User: The target is thiamine diphosphokinase from Bacillota: MEPSTFNGRVVIVSGGSLGSWILDLIQEGDRIIGADAGALFLVRHGIKPHLSLGDFDSVSPEEQKDIHAESLESASFDPVDKNYTDTELAFRRGLDLKPSSILLLGATGSRLDHTLANVHLLRLSAEQGIPAAIEDAANRIRVLPPGSSMALGRSRFEHISLLPLSMRVAGINLAGFQYPLTDASLEIGQSLGISNALAAESGTVSSAEGWLLVIESIG

The starting design is a 66-residue minibinder: DREKIRLQLEITEAMLRSDEEGGTAGNEAMNKKHPKVKLKHVDPMTPEQKQGVRKMIQEFRERLAQ

Predicted complex (target, then binder):
């Protein structure tokens, strides 16, 4: 086993909102981790996860057998393990592979507290220098660390919103959007960065201080 | 307002330089000139994104020339 040789993308499918849109996002060469009902979803659609894990309390014993049979590795945990959710455990297992990036799917659309906790995992990844995103049918969610920048292009997501993940985010520069920002700041509770859109083929976002959520959405 | 356009141009140029050169030279030059920017990391761009960024740079330069 040589996990240090993997330099590709990890895709994690968790047990929130699932659908055929997930199949469109998985690419050849992805290392695939299934968590709980996400593992069942993958197996039912003919995708063999490299790792499936969870307490599997929401699947039947026969479904659990299918997950085990169709996964390269699988692990079943006692539901009383209170340190991590199945999603967080899968995410941390993905980070251990030192991937070039992580895509977390099925992480929204159920309980809101789970969704918000999953958004916090994006910062955990970014602190290790590994970019990560959450995507669902209507949204793509990323974080911008302090002193970082990214480019955005046209996509199926027509709205782009900036939300602070720190009490204050400063030195925000936003170019190529309908509502540009230059050396701006954003504090928790302010809506200044909500519902922007590209005004060009590409736009750029940068910030100097604090952590920023960058959310692309439909509609 | 011309100062804001110039800052946006210089940040965008630093982003493109950093991506194309693969090091920190674009970031360091930017931060020396504008210490409040504190640019440390530029996410890799796709070829399509880089083309859009080059077009954005040209449009900023045209606006400053007016």
């Amino acid at each position: 086993m040589e996990p240090s040789t993997f330099n590709g993308r990890v895709v994690i499918v968790s047990g929130g909102s699932l659908g055929s849109w997930i199949l469109d996002l998985i690419q050849e060469g992805d290392r695939i981790i299934g968590a709980d009902a996400g593992a069942l979803f993958l197996v039912r659609h003919g995708i063999k996860p490299h790792l499936s894990l969870g307490d599997f309390d929401s699947v039947s014993p026969e479904e659990q057998k299918d997950i085990h049979a169709e996964s390269l590795e699988s692990a079943s945990f006692d539901p009383v393990d209170k340190n991590y959710t199945d999603t967080e455990l899968a995410f941390r297992r993905g980070l251990d592979l030192k991937p070039s990036s992580i895509l977390l799917l099925g992480a929204t659309g159920s309980r809101l507290d789970h969704t918000l906790a999953n958004v916090h995992l994006l910062r955990l990844s970014a602190e290790q220098g590994i970019p990560a995103a959450i995507e669902d049918a209507a949204n793509r969610i990323r974080v911008l660390p302090p002193g970082s920048s990214m480019a955005l292009g046209r996509s199926r997501f027509e709205h782009i919103s900036l939300l602070p993940l720190s009490m204050r985010v400063a030195g925000i520069n936003l170019a190529g959007f309908q509502y540009p920002l230059t050396d701006a700041s954003l504090e928790i509770g302010q809506s200044l960065g909500i519902s922007n859109a590209l005004a060009a083929e590409s736009g750029t976002v940068s910030s100097a201080e604090g952590w920023l959520l960058v959310i692309e959405s439909i509609g | 307002d011309r100062e804001k356009i110039r800052l946006q141009l210089e940040i965008t140029e630093a982003m493109l330089r950093s991506d194309e050169e693969g090091g920190t030279a674009g970031n360091e030059a930017m931060n020396k000139k504008h210490p409040k920017v504190k640019l440390k990391h530029v996410d890799p761009m796709t070829p399509e994104q880089k083309q859009g960024v080059r077009k954005m740079i040209q449009e900023f330069r045209e606006r400053l020339a007016q």

Where do they meet?

Expert: The site is mostly strands. A binder loop pairs its backbone with target G147 and S149, binder helix 1 lies near target N173, T182 and T204, and helix 3 reaches target A151, A175 and S202. All structures and binding effects here are predictions, with no measurements behind them.

User: What does D to F at position 43 of the binder do?

Expert: D43, in the loop, touches target M150 and shares a backbone hydrogen bond with target S149. The predicted effect is positive, and this variant becomes the current lead. F43 keeps those contacts and adds target P131, L144 and P145, while binder L39 settles against target S148. The ring probably covers a nonpolar patch that suits a charged aspartate poorly.

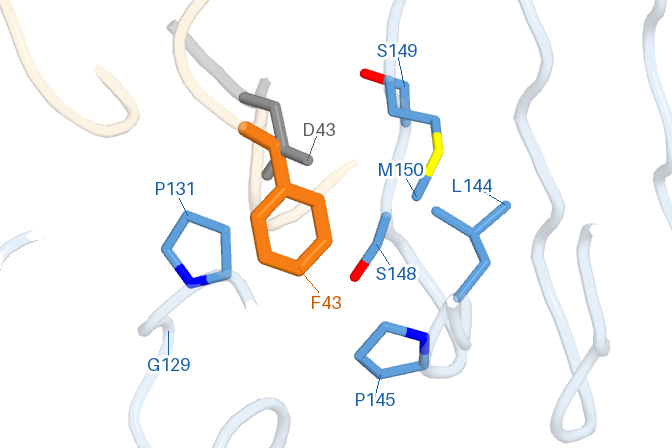
D to F at position 43 near target P131, L144, P145 and M150, with the old side chain gray, the new one orange and target residues blue. The close-ups each come from a single predicted structure, whose polar contacts are dashed; the text follows the consensus of the predictions, so the two can differ.

User: And M to L at position 56?

Expert: M56, in helix 3, rests against target A175 and G203. With leucine the design is more likely to bind, by the model, so the mutation stays. L56 contacts target A175 and G176, and binder K55 now leans on target E201. Leucine may fill this spot with less flexibility to lose than methionine.

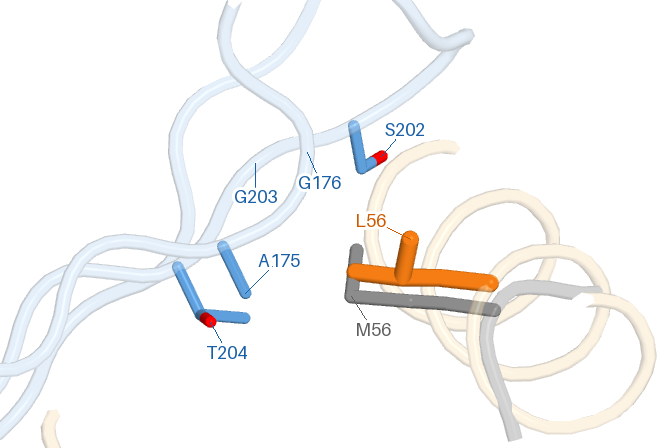
M to L at position 56, beside target A175, G176 and G203.

User: What about V to Y at position 42?

Expert: V42, in the loop, only grazes target S149. The predicted effect is strongly negative, and valine stays. Y42 reaches target P131, P145 and S148, so added contact alone is no guide. It may compete with binder F43, which already uses those prolines.

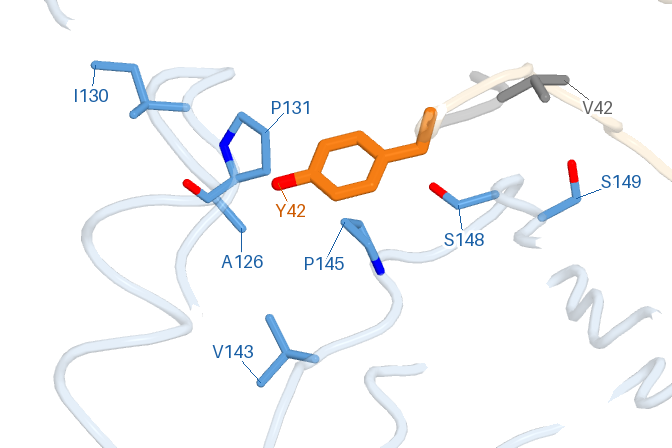
V to Y at position 42, with target P131, P145, S148 and S149.

User: How does R to Q at position 6 fare?

Expert: R6, in helix 1, has no lasting contact with the target. The predicted effect is neutral, and the current lead keeps arginine. Q6 also stays clear of the target, which probably explains the result, although binder P44 gains contact with target P131.

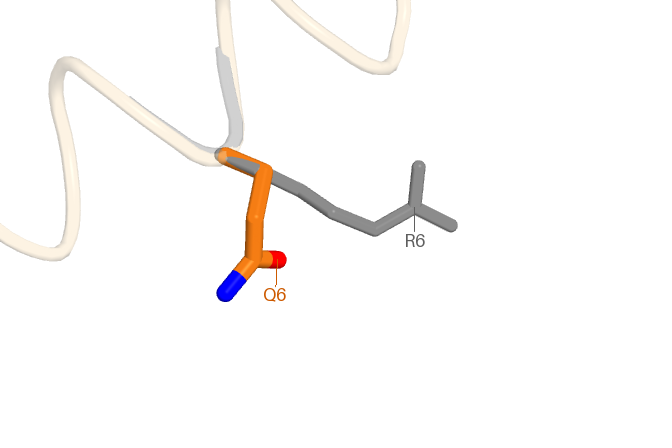
R to Q at position 6, with no target residue near enough to draw.

User: What happens with Q to I at position 8?

Expert: Q8, in helix 1, hydrogen-bonds to target T182 and the backbone of target L174 and L181. By the model, this variant is less likely to bind, and it is dropped. I8 touches target N173 and T182 without those bonds. A branched, nonpolar side chain may fit poorly among these polar groups.

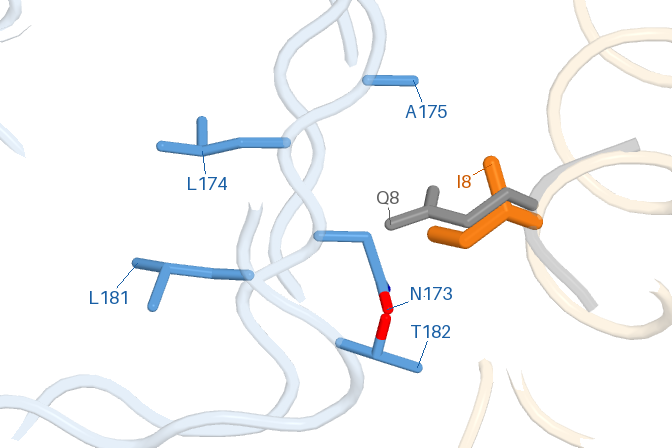
Q to I at position 8, among target N173, L174, L181 and T182.

User: And Q to I at position 49?

Expert: Q49, in helix 3, lies against target A151 and hydrogen-bonds to that residue's backbone, while its own backbone bonds to target S202. Here the predicted effect is positive, and I49 joins the current lead. It gives up the bond to A151, keeps the one to S202 and spreads across target A151, L152 and G153. Binder Q8 also gains contact with target A175. Nonpolar contact along the strand seems to outweigh the lost bond.

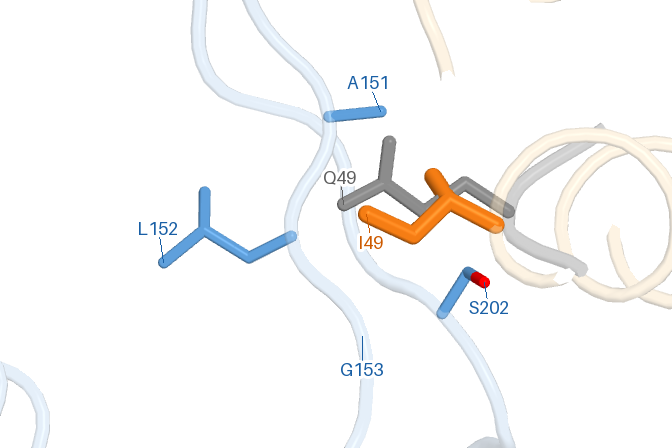
Q to I at position 49, with target A151, L152, G153 and S202.

User: What does R to Q at position 6 do in this new background?

Expert: R6 still makes no stable target contact. The variant is about as likely to bind, by the model, and is not kept. Q6 finds no partner either, suggesting that this position lies outside the interface.

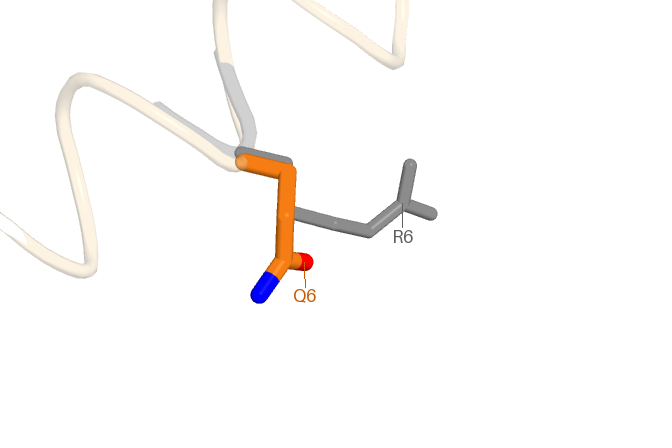
R to Q at position 6, with no target residue in drawing range.

User: What about L to H at position 7?

Expert: L7, in helix 1, lightly brushes target N173 and T182. The mutation leaves the design far less likely to bind, by the model, so leucine remains. H7 sits against target T182, but binder Q8 loses target A175, binder K38 loses target A208, and the salt bridge from binder K36 to target D183 disappears. The polar ring may shift how the binder sits.

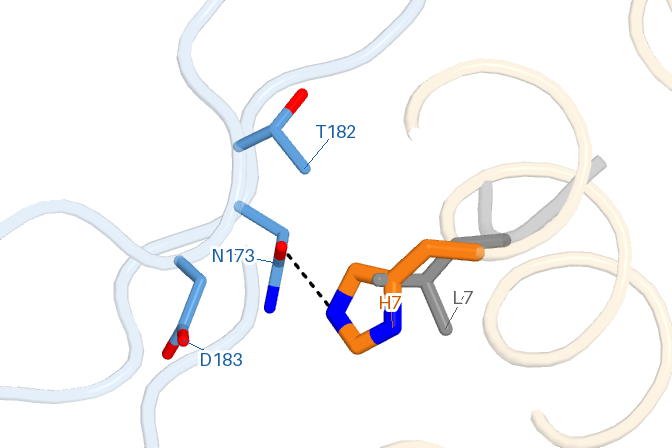
L to H at position 7, near target N173, T182 and D183.

User: How does the trial of H to D at position 41 go?

Expert: H41, in the loop, touches target G129 and pairs its backbone with target G147 and S149. The predicted effect is negative, and histidine stays. D41 loses the pairing and only skims S149. Binder F43 leaves target L144 and P145, and binder K38 loses its salt bridge to target E209, though binder M15, K38 and K40 gain other contacts. Aspartate tends to disfavor extended backbones and may unsettle the loop.

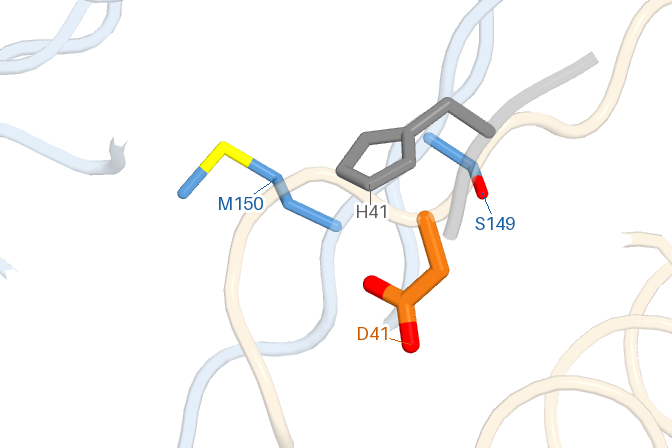
H to D at position 41 near target S149 and M150, with the old binder overlaid on the new pose.

User: And I to V at position 49?

Expert: I49 spans target A151, L152 and G153, with a backbone bond to target S202. Predicted binding is essentially unchanged, and the current lead keeps isoleucine. V49 retains all of these except G153, while binder Q8 loses its bond to target L174. The smaller branched side chain apparently covers enough of the strand.

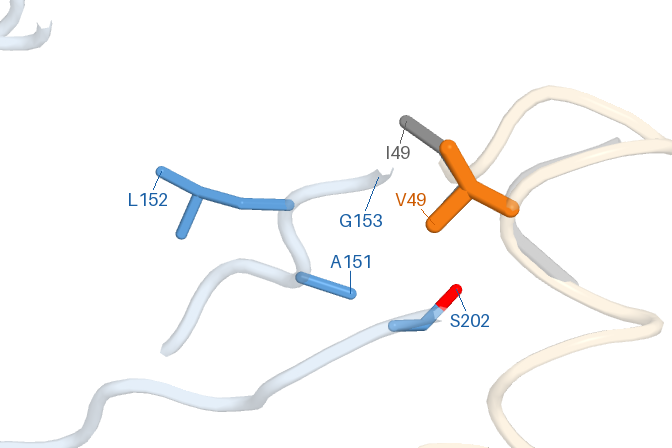
I to V at position 49, alongside target A151, L152 and G153.

User: What does F to Q at position 43 do?

Expert: F43 covers target P131, L144, P145 and M150 and pairs its backbone with target S149. Glutamine has a negative predicted effect and is not adopted. Q43 keeps only M150 and the backbone bond, as aspartate did. Since glutamine is uncharged, phenylalanine's advantage probably comes from covering the patch and not just from removing a charge.

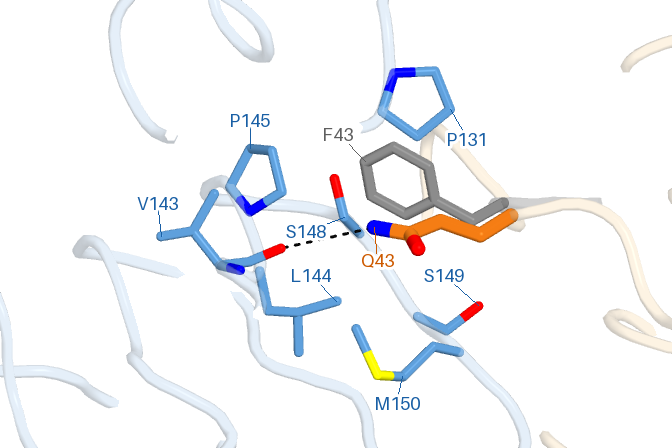
F to Q at position 43, with target P131, L144, P145 and M150.

User: What about I to Y at position 11?

Expert: I11, in helix 1, rests on target N173. By the model, the tyrosine variant is much less likely to bind, so isoleucine stays. Y11 still meets N173, and binder M15 gains target A151, but binder K36 and K38 lose their salt bridges, and K38 also leaves target A208. The larger ring may push the binder out of position.

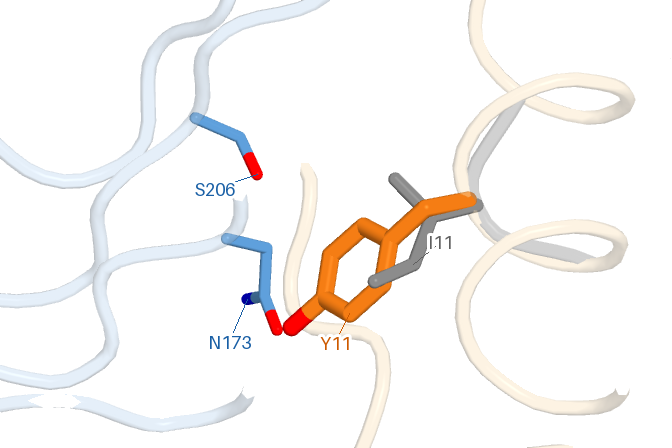
I to Y at position 11, next to target N173 and S206.

User: How does Q to D at position 8 fare?

Expert: Q8 hydrogen-bonds to target L174, L181 and T182 and touches target A175. The predicted effect is neutral, and glutamine is retained. D8 keeps only the A175 contact. Binder K4 moves off target T182 to touch target P180 and bond to the backbone of L174 and L181, which may compensate.

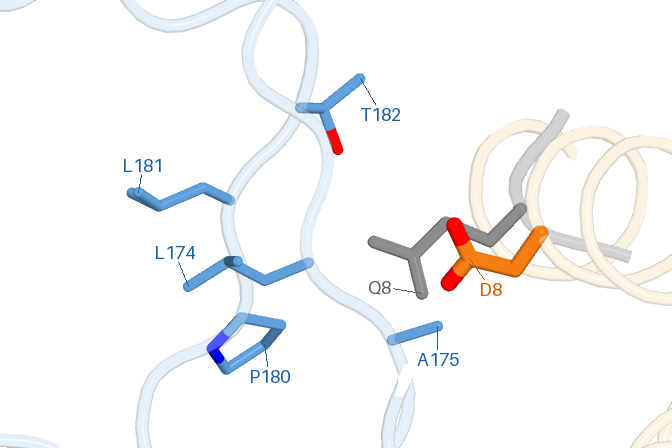
Q to D at position 8, with target L174, A175, P180, L181 and T182.

User: And Q to S at position 8?

Expert: Q8 starts with the same hydrogen bonds and contact with target A175. Serine leaves the design about as likely to bind, by the model, and is not carried forward. S8 only brushes A175, and no compensating contacts appear. Glutamine's bonds therefore look dispensable, and isoleucine's penalty more likely reflects its shape or nonpolar character.

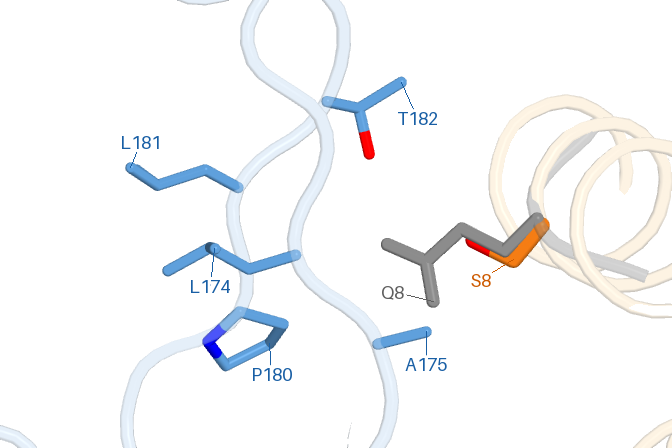
Q to S at position 8, near target L174, A175, L181 and T182.

User: What happens with K to Q at position 36?

Expert: K36, in the loop, forms a salt bridge with target D183. This trial has a neutral predicted effect, and lysine stays. Q36 makes only glancing contact with target D183 and A208. The bridge seems to add little, so its loss alone is unlikely to explain the results at binder positions 7 and 11.

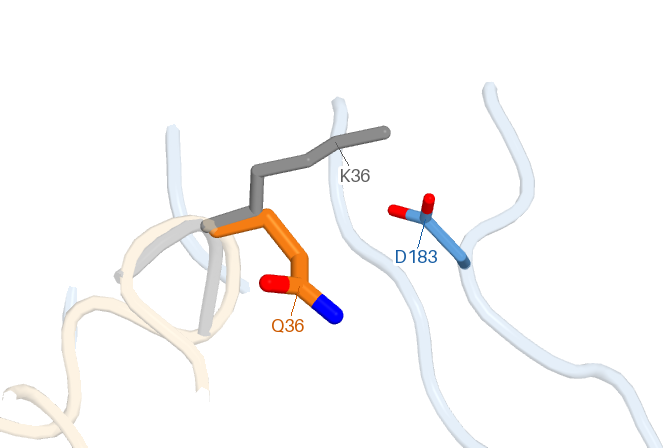
K to Q at position 36, beside target D183.

User: What about L to N at position 56?

Expert: L56 lies against target A175 and G176. The predicted effect is negative, so the current lead keeps leucine. N56 trades those contacts for a hydrogen bond to the backbone of target S202. That bond probably does not repay the lost nonpolar contact and the cost of taking an amide out of water.

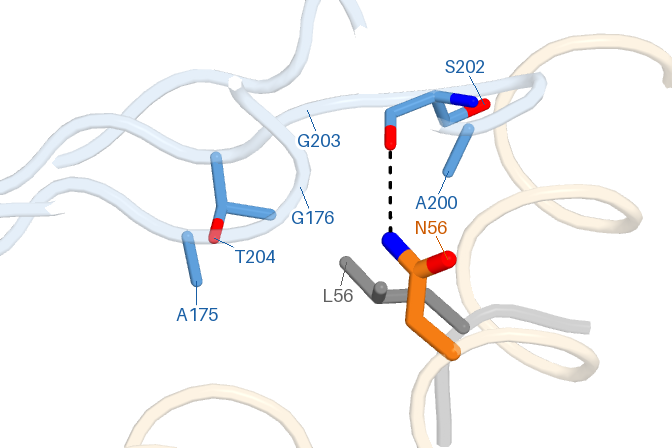
L to N at position 56, with target A175, G176 and S202.

User: And N to F at position 27?

Expert: N27, in helix 2, has no consistent target contact. Phenylalanine makes the design more likely to bind, by the model, and is kept. F27 itself only grazes target S149, but binder L39 gains target G147 and S206, and binder H41 gains target S148. The ring may brace the loop against the target, since its direct contact explains little.

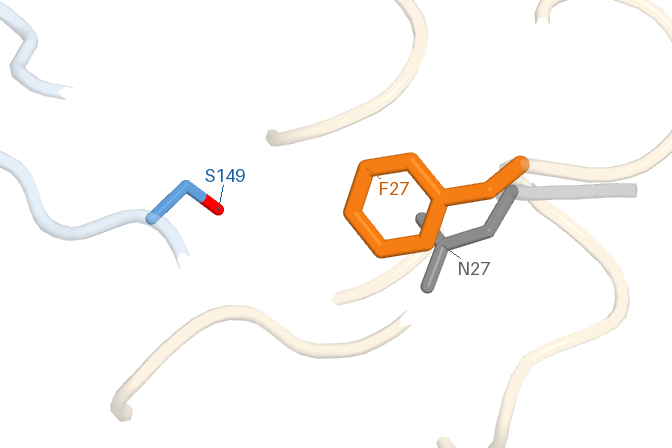
N to F at position 27, near target S149.

User: Which design comes out best overall?

Expert: It combines N to F at position 27, D to F at position 43, Q to I at position 49 and M to L at position 56. By the model, it is far more likely to bind than the start, and its interface is predicted with confidence.

Its sequence is: DREKIRLQLEITEAMLRSDEEGGTAGFEAMNKKHPKVKLKHVFPMTPEIKQGVRKLIQEFRERLAQ

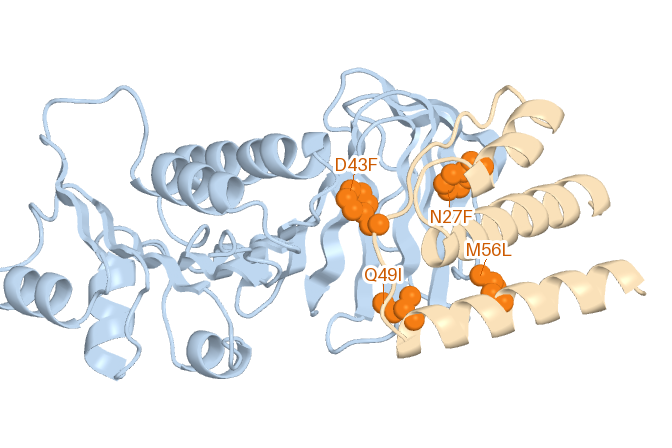
The whole final complex, with the target pale blue, the binder pale orange and side chains that differ from the start as orange spheres.

User: What does this target want from a binder?

Expert: The predictions favor a loop whose backbone, at binder positions 40, 41 and 43, pairs with target G147 and S149, with nonpolar side chains around it. They favor phenylalanine at 43 over target P131, L144, P145 and M150, isoleucine or valine at 49 along target A151 and L152, and leucine at 56 against target A175 and G176. Phenylalanine at 27 is also favored, perhaps as support for the loop.

Binder position 8 accepts glutamine, aspartate or serine, and positions 6 and 36 tolerate glutamine. The predictions argue against isoleucine at 8, aspartate at 41 and the polar residues tried at 43 and 56. They argue most strongly against replacing binder L7 with histidine, or I11 or V42 with tyrosine, so the aliphatic side chains are preferred there even where they hardly reach the target.